User: What surface does this antibody Fv cover on its target, an anti-sigma factor antagonist from Micromonosporaceae?

Target: MDRGFGVERVVDADRIVVKVRGEIDLMTAGALRDELCDAVKQSPEVVVDLQGVGFLDSTGVRALFDAYRAANELGHRFYVTGAKQWVAKVLDVTGVGKLLAPPA

Starting design: VH: EVQLVQSGAEVKKPGSSVKVSCKASGGSFSDYVYSWVRQAPGQGLEWMGGIIAFFGIKNYAQKFQGRVTITADESTSTAYMELSSLRSEDTAVYYCARSGIFGTGPAIWGQGTLVTVSS VL: NFMLTQPHSVSESPGKTVTISCTRSSGSIGKFPVYWYQQRPGSAPTTVIYRDDERPSGVPDRFSGSIDSSSNSASLTISGLKTEDEADYYCQSTGGLVTDLVFGGGTKLTVL

Backbone model:
């Protein structure tokens, strides 16, 4: 059971904001990837809000990166916000955070 | 159990290039850092560069910037290092090593590839 | 940029205990995982400690690692020394990106 993990989609006319909470690991990364890739297909801009995420491992980074790659193939914008503590460190030390940074 | 098997020894002339392969077997390839480290005769370990295989995110030591190219091929589970404009001081054993992105497991080392650069 | 400084050599008798230090010149030693590698002559390095104090499967428990924040150093301790422990030992860490490795200069352990 992946209790604590949750995804909420907030649809704006110009973008989709995906709010994620809980832990992103082997048990939850697949569901997240599917949700993000679907959002990417439906909107030219997808923002992933990681404020509610307390844990992120390599499977979670992969899920985010797969969605980023899918967005790039469509010419869509995809970025993350709100990473804290461990999650921010994971994105920083991998260098993936620079790829997923909000536009200037 | 993961093993890293490197390509065989090479003898090269100054000014040429060498490309060393590092094939991972017996495990996942993509969630790891693959590092290239060389060791000249009688010397210590010298980092050359590394790549996070899945993401293609790579960095090189400043000393090798412009001469080294590191790549990874997920479909064959193989990392590569190419060093160009070879000089005699590039004579060394070249190692690949695999480590977890977050330090979650031991580094695994390939057997080494001797590259000899001589006139 | 930072350096990891190790003693050039250490020696000790079989059955005794030796400690090899690895001092980080800037930034906190505790913020990034420290690895220790053993390299016998003519062989590739092998990992004896990862993530500061963890042993890979097959490494005897007489090998241990530790971190000392006050001296900003890591240590490899080998108890019950055996002649087969005679090798070069390297510490390794990073300063930010996981791709960017820094090695210590290496320590030759002689078992007399």
């Amino acid at each position: 059971m992946d209790r604590g993990f949750g995804v909420e989609r907030v649809v704006d006319a110009d973008r989709i904001v995906v709010k994620v909470r809980g832990e992103i690991d082997l048990m939850t990364a697949g569901a997240l990837r599917d949700e993000l890739c679907d959002a990417v297909k439906q909107s030219p801009e997808v923002v992933v809000d990681l404020q509610g995420v307390g844990f992120l491992d390599s499977t979670g980074v992969r899920a985010l990166f797969d969605a980023y790659r899918a967005a790039n193939e469509l010419g869509h914008r995809f970025y993350v916000t709100g990473a804290k503590q461990w999650v921010a460190k994971v994105l920083d030390v991998t260098g993936v955070g620079k790829l997923l940074a909000p536009p200037a | 159990e993961v093993q890293l098997v490197q390509s065989g020894a090479e003898v090269k002339k100054p000014g040429s290039s060498v490309k060393v392969s590092c094939k991972a077997s017996g495990g996942s390839f993509s969630d790891y850092v693959y590092s290239w480290v060389r060791q000249a005769p009688g010397q210590g370990l010298e980092w050359m560069g590394g790549i996070i295989a899945f993401f293609g995110i790579k960095n090189y030591a400043q000393k090798f910037q412009g001469r080294v190219t590191i790549t990874a091929d997920e479909s064959t589970s193989t990392a590569y290092m190419e060093l160009s404009s070879l000089r005699s001081e590039d004579t060394a054993v070249y190692y690949c090593a695999r480590s977890g992105i977050f330090g979650t497991g031991p580094a695994i080392w390939g057997q080494g590839t001797l590259v000899t650069v001589s006139s | 940029n930072f350096m990891l400084t190790q003693p050039h050599s250490v020696s000790e008798s079989p059955g005794k205990t030796v400690t090899i230090s690895c001092t980080r010149s800037s930034g906190s030693i505790g913020k990034f995982p420290v690895y220790w590698y053993q390299q016998r002559p003519g062989s590739a390095p092998t990992t004896v400690i990862y993530r500061d104090d963890e042993r890979p499967s097959g490494v005897p428990d007489r090998f241990s690692g530790s971190i000392d924040s006050s001296s900003n150093s890591a240590s490899l301790t080998i108890s019950g020394l055996k002649t087969e422990d005679e090798a070069d030992y390297y510490c390794q860490s990073t300063g930010g990106l996981v791709t960017d490795l820094v090695f210590g200069g290496g320590t030759k352990l002689t078992v007399l």

Expert: It covers a mostly helical, largely hydrophobic patch, spanning target Asp57 to Phe65 on one side and Lys89 to Leu99 on the other. Heavy-chain CDR-H2 and CDR-H3 reach both sides, while light-chain CDR-L3 rests on target Val93. Numbering runs sequentially along each chain. All structures and outcomes here come from computation, with nothing measured experimentally.

User: What happens with heavy-chain F54T and F102V plus light-chain L97H?

Expert: The design ranks lower than the start, which remains the working design. Originally, heavy-chain Phe54 lies against target Arg62 and Phe65, heavy-chain Phe102 against Asp57, Ser58, Val90 and Thr94, and light-chain Leu97 against Val93. The variant cannot be placed reliably. Lost hydrophobic surface may be responsible, but no single swap can be blamed.

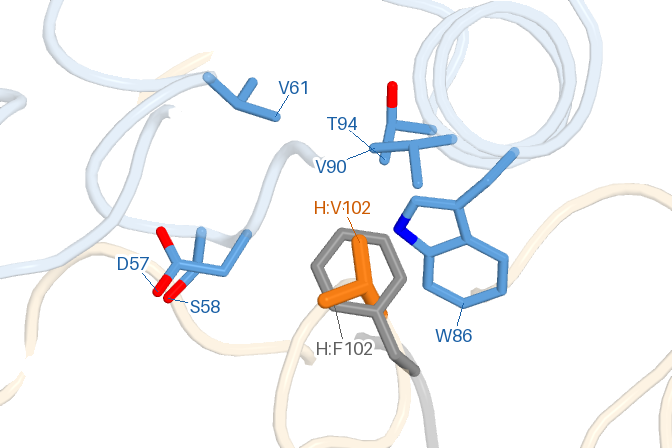
Heavy-chain F102V, old side chain gray and new orange, with target residues including Asp57, Val90 and Thr94 in blue. The close-ups each come from a single predicted structure, whose polar contacts are dashed; the text counts only contacts that most of the models share.

User: What about heavy-chain S30A?

Expert: It ranks about the same. Ser30 in CDR-H1 only grazes target Arg62, and alanine makes no lasting contact, so the hydroxyl seems dispensable.

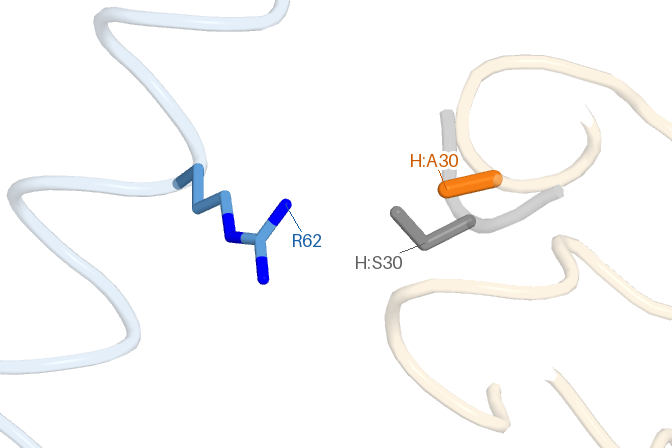
Heavy-chain S30A beside target Arg62.

User: And heavy-chain F55R?

Expert: By the model, this design is less likely to bind. Phe55 in CDR-H2 sits against target Val61, Phe65 and Val96, whereas arginine yields no dependable pose. A charge probably suits that nonpolar patch poorly.

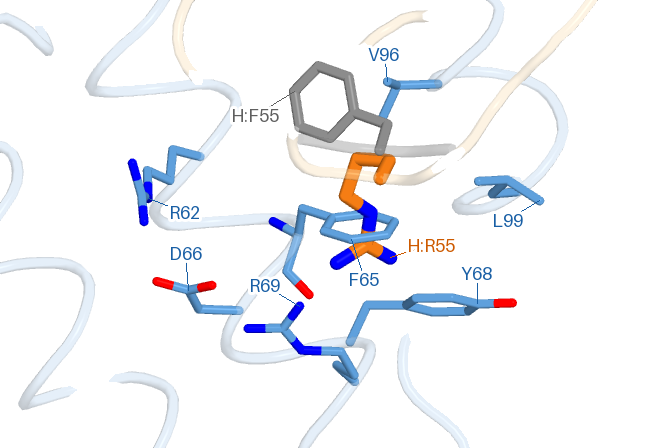
Heavy-chain F55R laid onto the earlier pose, near target Arg62, Phe65 and Val96.

User: How does heavy-chain S30F do?

Expert: Its rank is essentially unchanged. Like serine, the ring merely brushes target Arg62, suggesting a position at the rim of the interface.

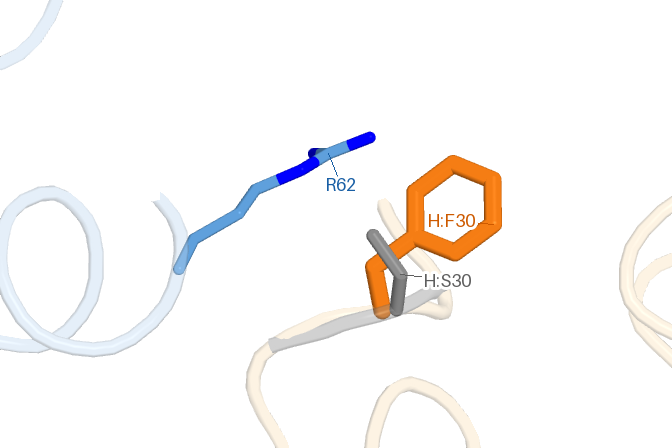
Heavy-chain S30F with target Arg62.

User: What does heavy-chain F102Y do?

Expert: It ranks lower. Phe102 in CDR-H3 bridges both sides of the patch, and with tyrosine the placement becomes uncertain. The added hydroxyl may be too bulky or polar near target Val90 and Thr94.

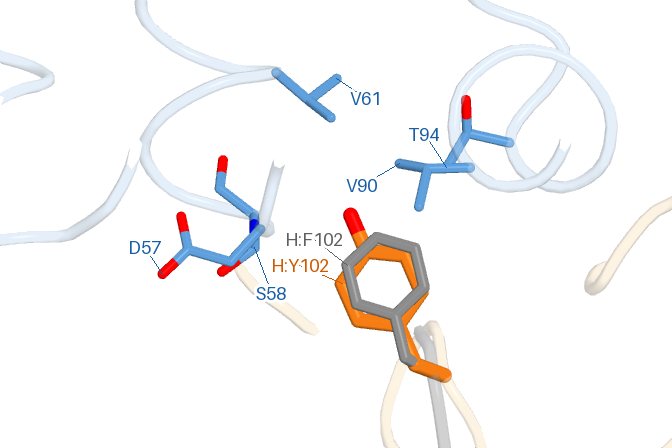
Heavy-chain F102Y among target Asp57, Ser58, Val90 and Thr94.

User: And heavy-chain F54L?

Expert: This ranks level with the working design. Leucine keeps the contact with target Arg62 and drops the one with Phe65, so this CDR-H2 position apparently needs no aromatic ring.

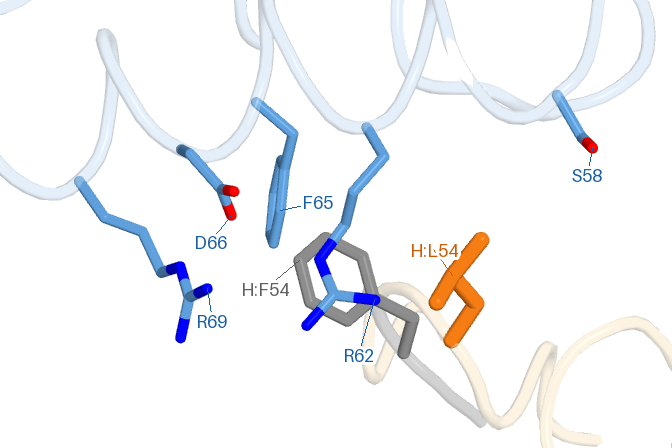
Heavy-chain F54L near target Arg62 and Phe65.

User: What about light-chain L97G?

Expert: Binding is less likely, by the model. Leu97 leans on target Val93, and the glycine design has no trustworthy pose. Removing the side chain may both cost that packing and loosen CDR-L3.

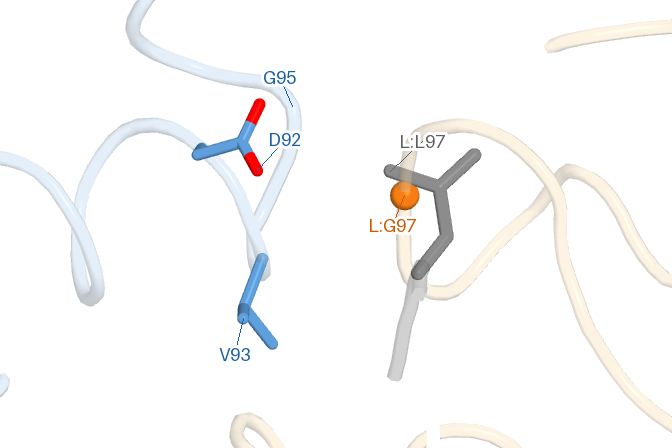
Light-chain L97G with target Asp92, Val93 and Gly95.

User: How does heavy-chain F54H compare?

Expert: It ranks about the same. Histidine stays against target Arg62 and hydrogen-bonds to it and Asp66. It loses target Phe65, though, and heavy-chain Ile52 loses target Thr94, so polar gains may offset packing losses.

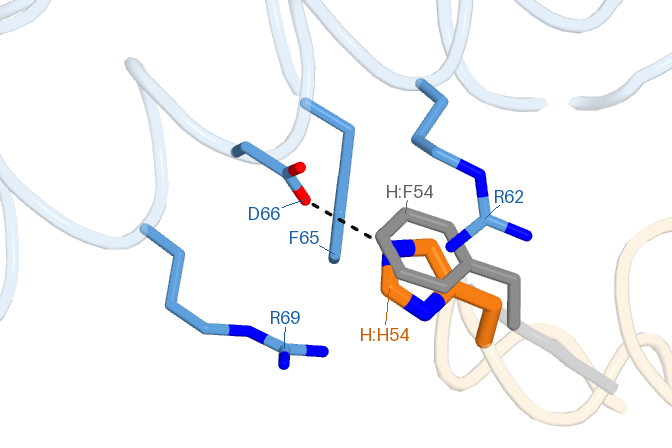
Heavy-chain F54H near target Arg62, Phe65 and Asp66.

User: What if heavy-chain S30M and F54L come with light-chain G96N?

Expert: The rank hardly moves. Heavy-chain Met30 loses serine's faint touch on target Arg62, while Leu54 again holds Arg62 without Phe65. Light-chain Asn96 skims target Asp92 as well as the Val93 that glycine grazes. None of these swaps is kept.

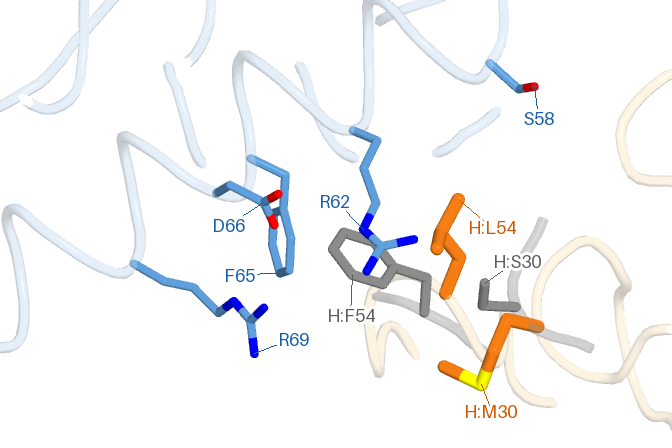
Heavy-chain F54L and S30M near target Ser58, Arg62 and Phe65.

User: And heavy-chain D31S?

Expert: That design ranks lower. Asp31 in CDR-H1 only lightly touches target Ser58 and Arg62, yet serine leaves the pose unresolved. Such faint contacts explain little, although attraction between the acid and Arg62 may matter.

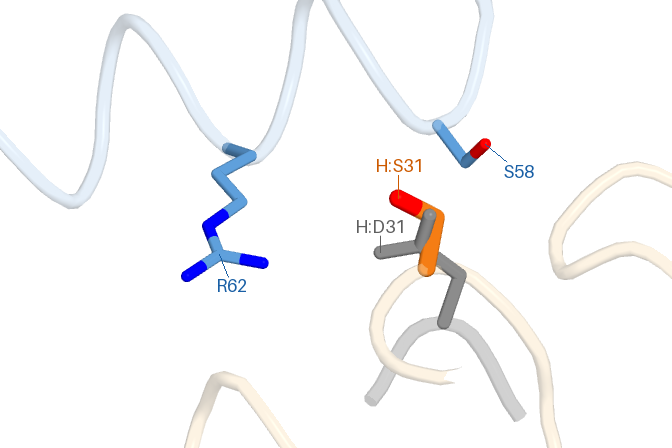
Heavy-chain D31S beside target Ser58 and Arg62.

User: What does heavy-chain F55A do?

Expert: It ranks higher and becomes the working design. Alanine retains target Phe65 but gives up Val61 and Val96, and neighbouring heavy-chain Phe54 now reaches Val61. A small nonpolar residue plausibly lets the loop settle more comfortably.

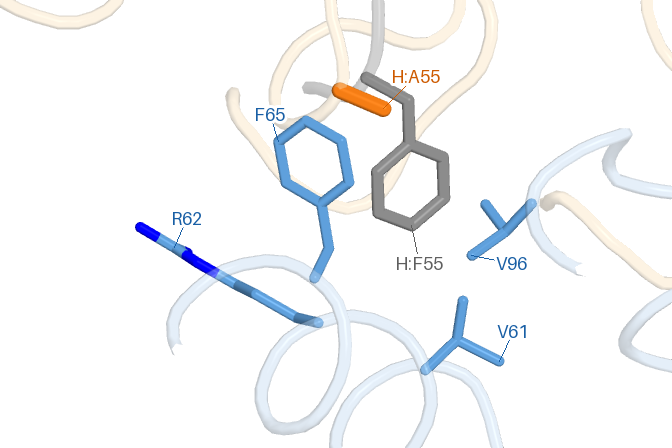
Heavy-chain F55A with target Val61, Phe65 and Val96.

User: How about light-chain K31N on that background?

Expert: By the model, it is about as likely to bind. In the working design, Lys31 in CDR-L1 scarcely meets target Lys89. Asparagine makes a backbone hydrogen bond there, without evident benefit, and is not kept.

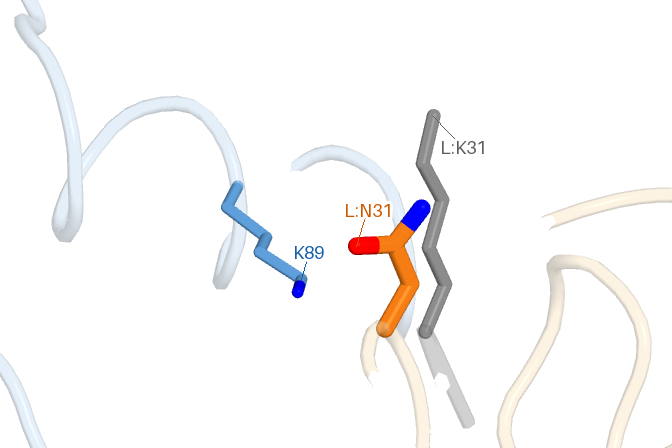
Light-chain K31N beside target Lys89.

User: What about heavy-chain F102L with light-chain F32R and L97F?

Expert: This ranks far higher, and all three swaps join the working design. Heavy-chain Leu102 keeps target Asp57 and Val90, shedding Ser58, Val93 and Thr94. Light-chain Arg32 grazes target Val93, where Phe32 has no stable contact, and light-chain Phe97 lies on target Gly95 instead of Val93.

Elsewhere, heavy-chain Ile57 gains target Gly95, and heavy-chain Glu74 loses a salt bridge to target Arg62. Covering the backbone that glycine leaves exposed could help, but the swaps' contributions cannot be separated.

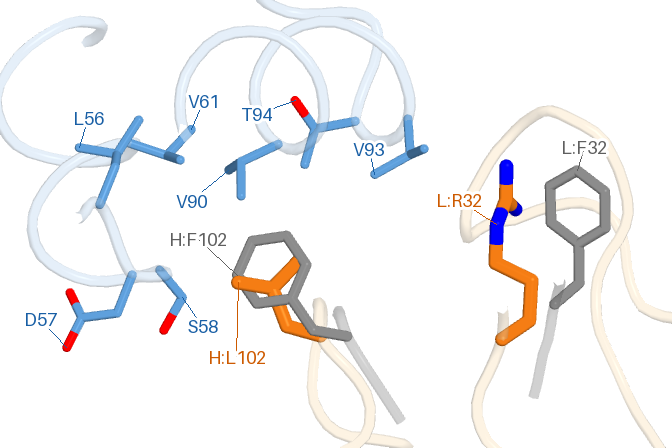
Heavy-chain F102L and light-chain F32R with target Asp57, Val90 and Val93.

User: And heavy-chain I52N?

Expert: The model finds it far less likely to bind. Ile52 in CDR-H2 presses against target Thr94, and asparagine gives no reliable arrangement. A polar amide probably cannot replace that nonpolar packing.

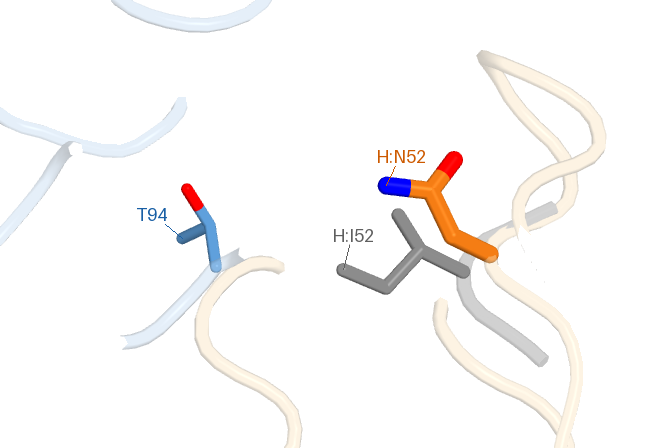
Heavy-chain I52N laid onto the earlier pose, beside target Thr94.

User: What happens with heavy-chain S30Q and A55V plus light-chain V98I?

Expert: The design ranks far lower. Heavy-chain Gln30 meets target Arg62 more fully than serine, and heavy-chain Val55 adds target Val96 to Phe65. Light-chain Ile98 preserves valine's packing and backbone hydrogen bond with target Val93.

Other heavy-chain contacts shift: Phe54 trades target Phe65 for Ser58, Leu102 trades target Asp57 for Trp86, Ile101 gains target Val90, and Ile57 loses target Leu99. Added bulk may displace the loops, though which swap matters is unclear.

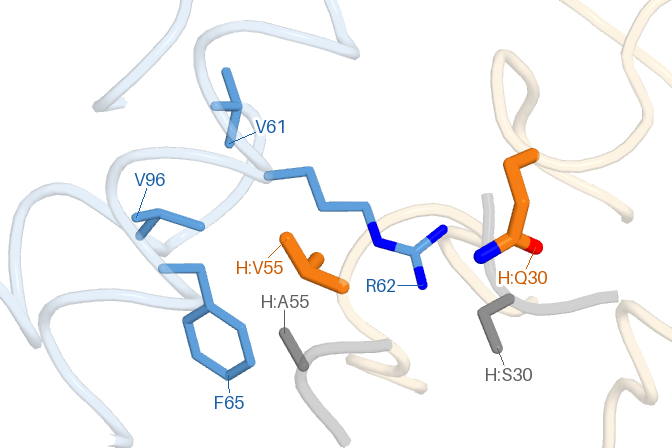
Heavy-chain A55V and S30Q near target Arg62, Phe65 and Val96.

User: How does light-chain G96K do?

Expert: It ranks higher and is carried into the working design. Lysine, like glycine, only brushes target Val93 from CDR-L3, so the contacts do not explain the gain.

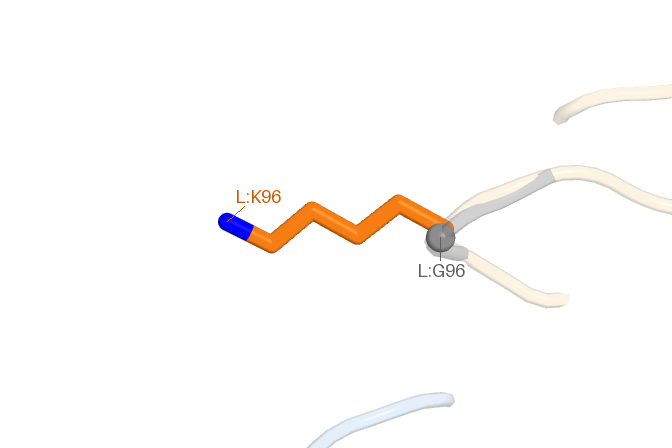
Light-chain G96K, with no target residue close enough to draw.

User: And heavy-chain I101E?

Expert: It is far less likely to bind, by the model. Ile101 in CDR-H3 rests on target Ser58, while glutamate finds no consistent partner. Heavy-chain Leu102 also moves from target Asp57 and Val90 to Ser58 and Val61. Lost packing, perhaps with repulsion from target Asp57, may shift the loop.

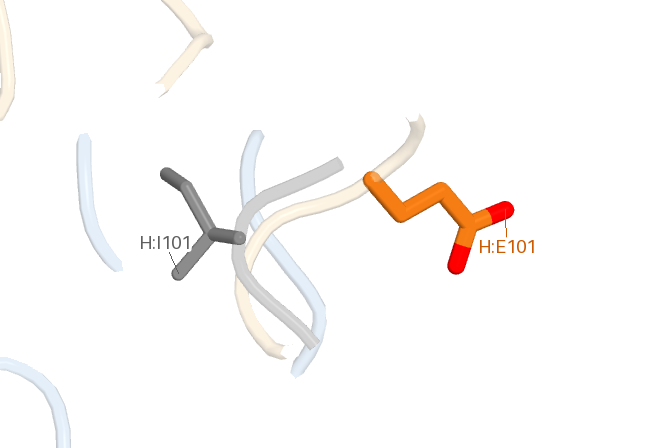
Heavy-chain I101E, the old binder laid onto the new pose, with no target residue close enough to draw.

User: Which design is best overall?

Expert: The one carrying heavy-chain F55A and F102L with light-chain F32R, G96K and L97F. It ranks far higher than the start, and its interface is predicted with confidence.

Final design: VH: EVQLVQSGAEVKKPGSSVKVSCKASGGSFSDYVYSWVRQAPGQGLEWMGGIIAFAGIKNYAQKFQGRVTITADESTSTAYMELSSLRSEDTAVYYCARSGILGTGPAIWGQGTLVTVSS VL: NFMLTQPHSVSESPGKTVTISCTRSSGSIGKRPVYWYQQRPGSAPTTVIYRDDERPSGVPDRFSGSIDSSSNSASLTISGLKTEDEADYYCQSTGKFVTDLVFGGGTKLTVL

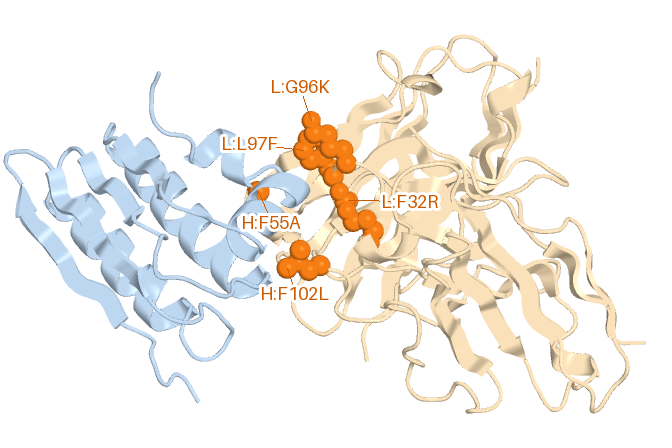
The final complex, target pale blue and binder pale orange, with side chains that differ from the start as orange spheres.

User: What does this target want from a binder?

Expert: The predictions favor a nonpolar core. Heavy-chain Ile52 meets target Thr94, Ile57 covers target Gly95, Val96 and Leu99, Ile101 meets target Ser58, and Leu102 meets target Asp57 and Val90. Beside target Phe65, they prefer a small alanine at heavy-chain 55, while position 54 accepts phenylalanine, leucine or histidine in the starting background.

On the light chain, they favor a sizeable hydrophobic residue at 97 over target Val93 and Gly95, lysine at 96, and Val98 hydrogen-bonded backbone to backbone with target Val93. Heavy-chain Asp31 and Glu74 add modelled salt bridges to target Arg62 and Arg69, respectively. Light-chain Arg32 sits near the like-charged target Lys89, so its own value is uncertain.

The predictions argue against charge at heavy-chain 55 or 101, a polar residue at 52, tyrosine at 102 and losing the acid at 31, as well as glycine at light-chain 97.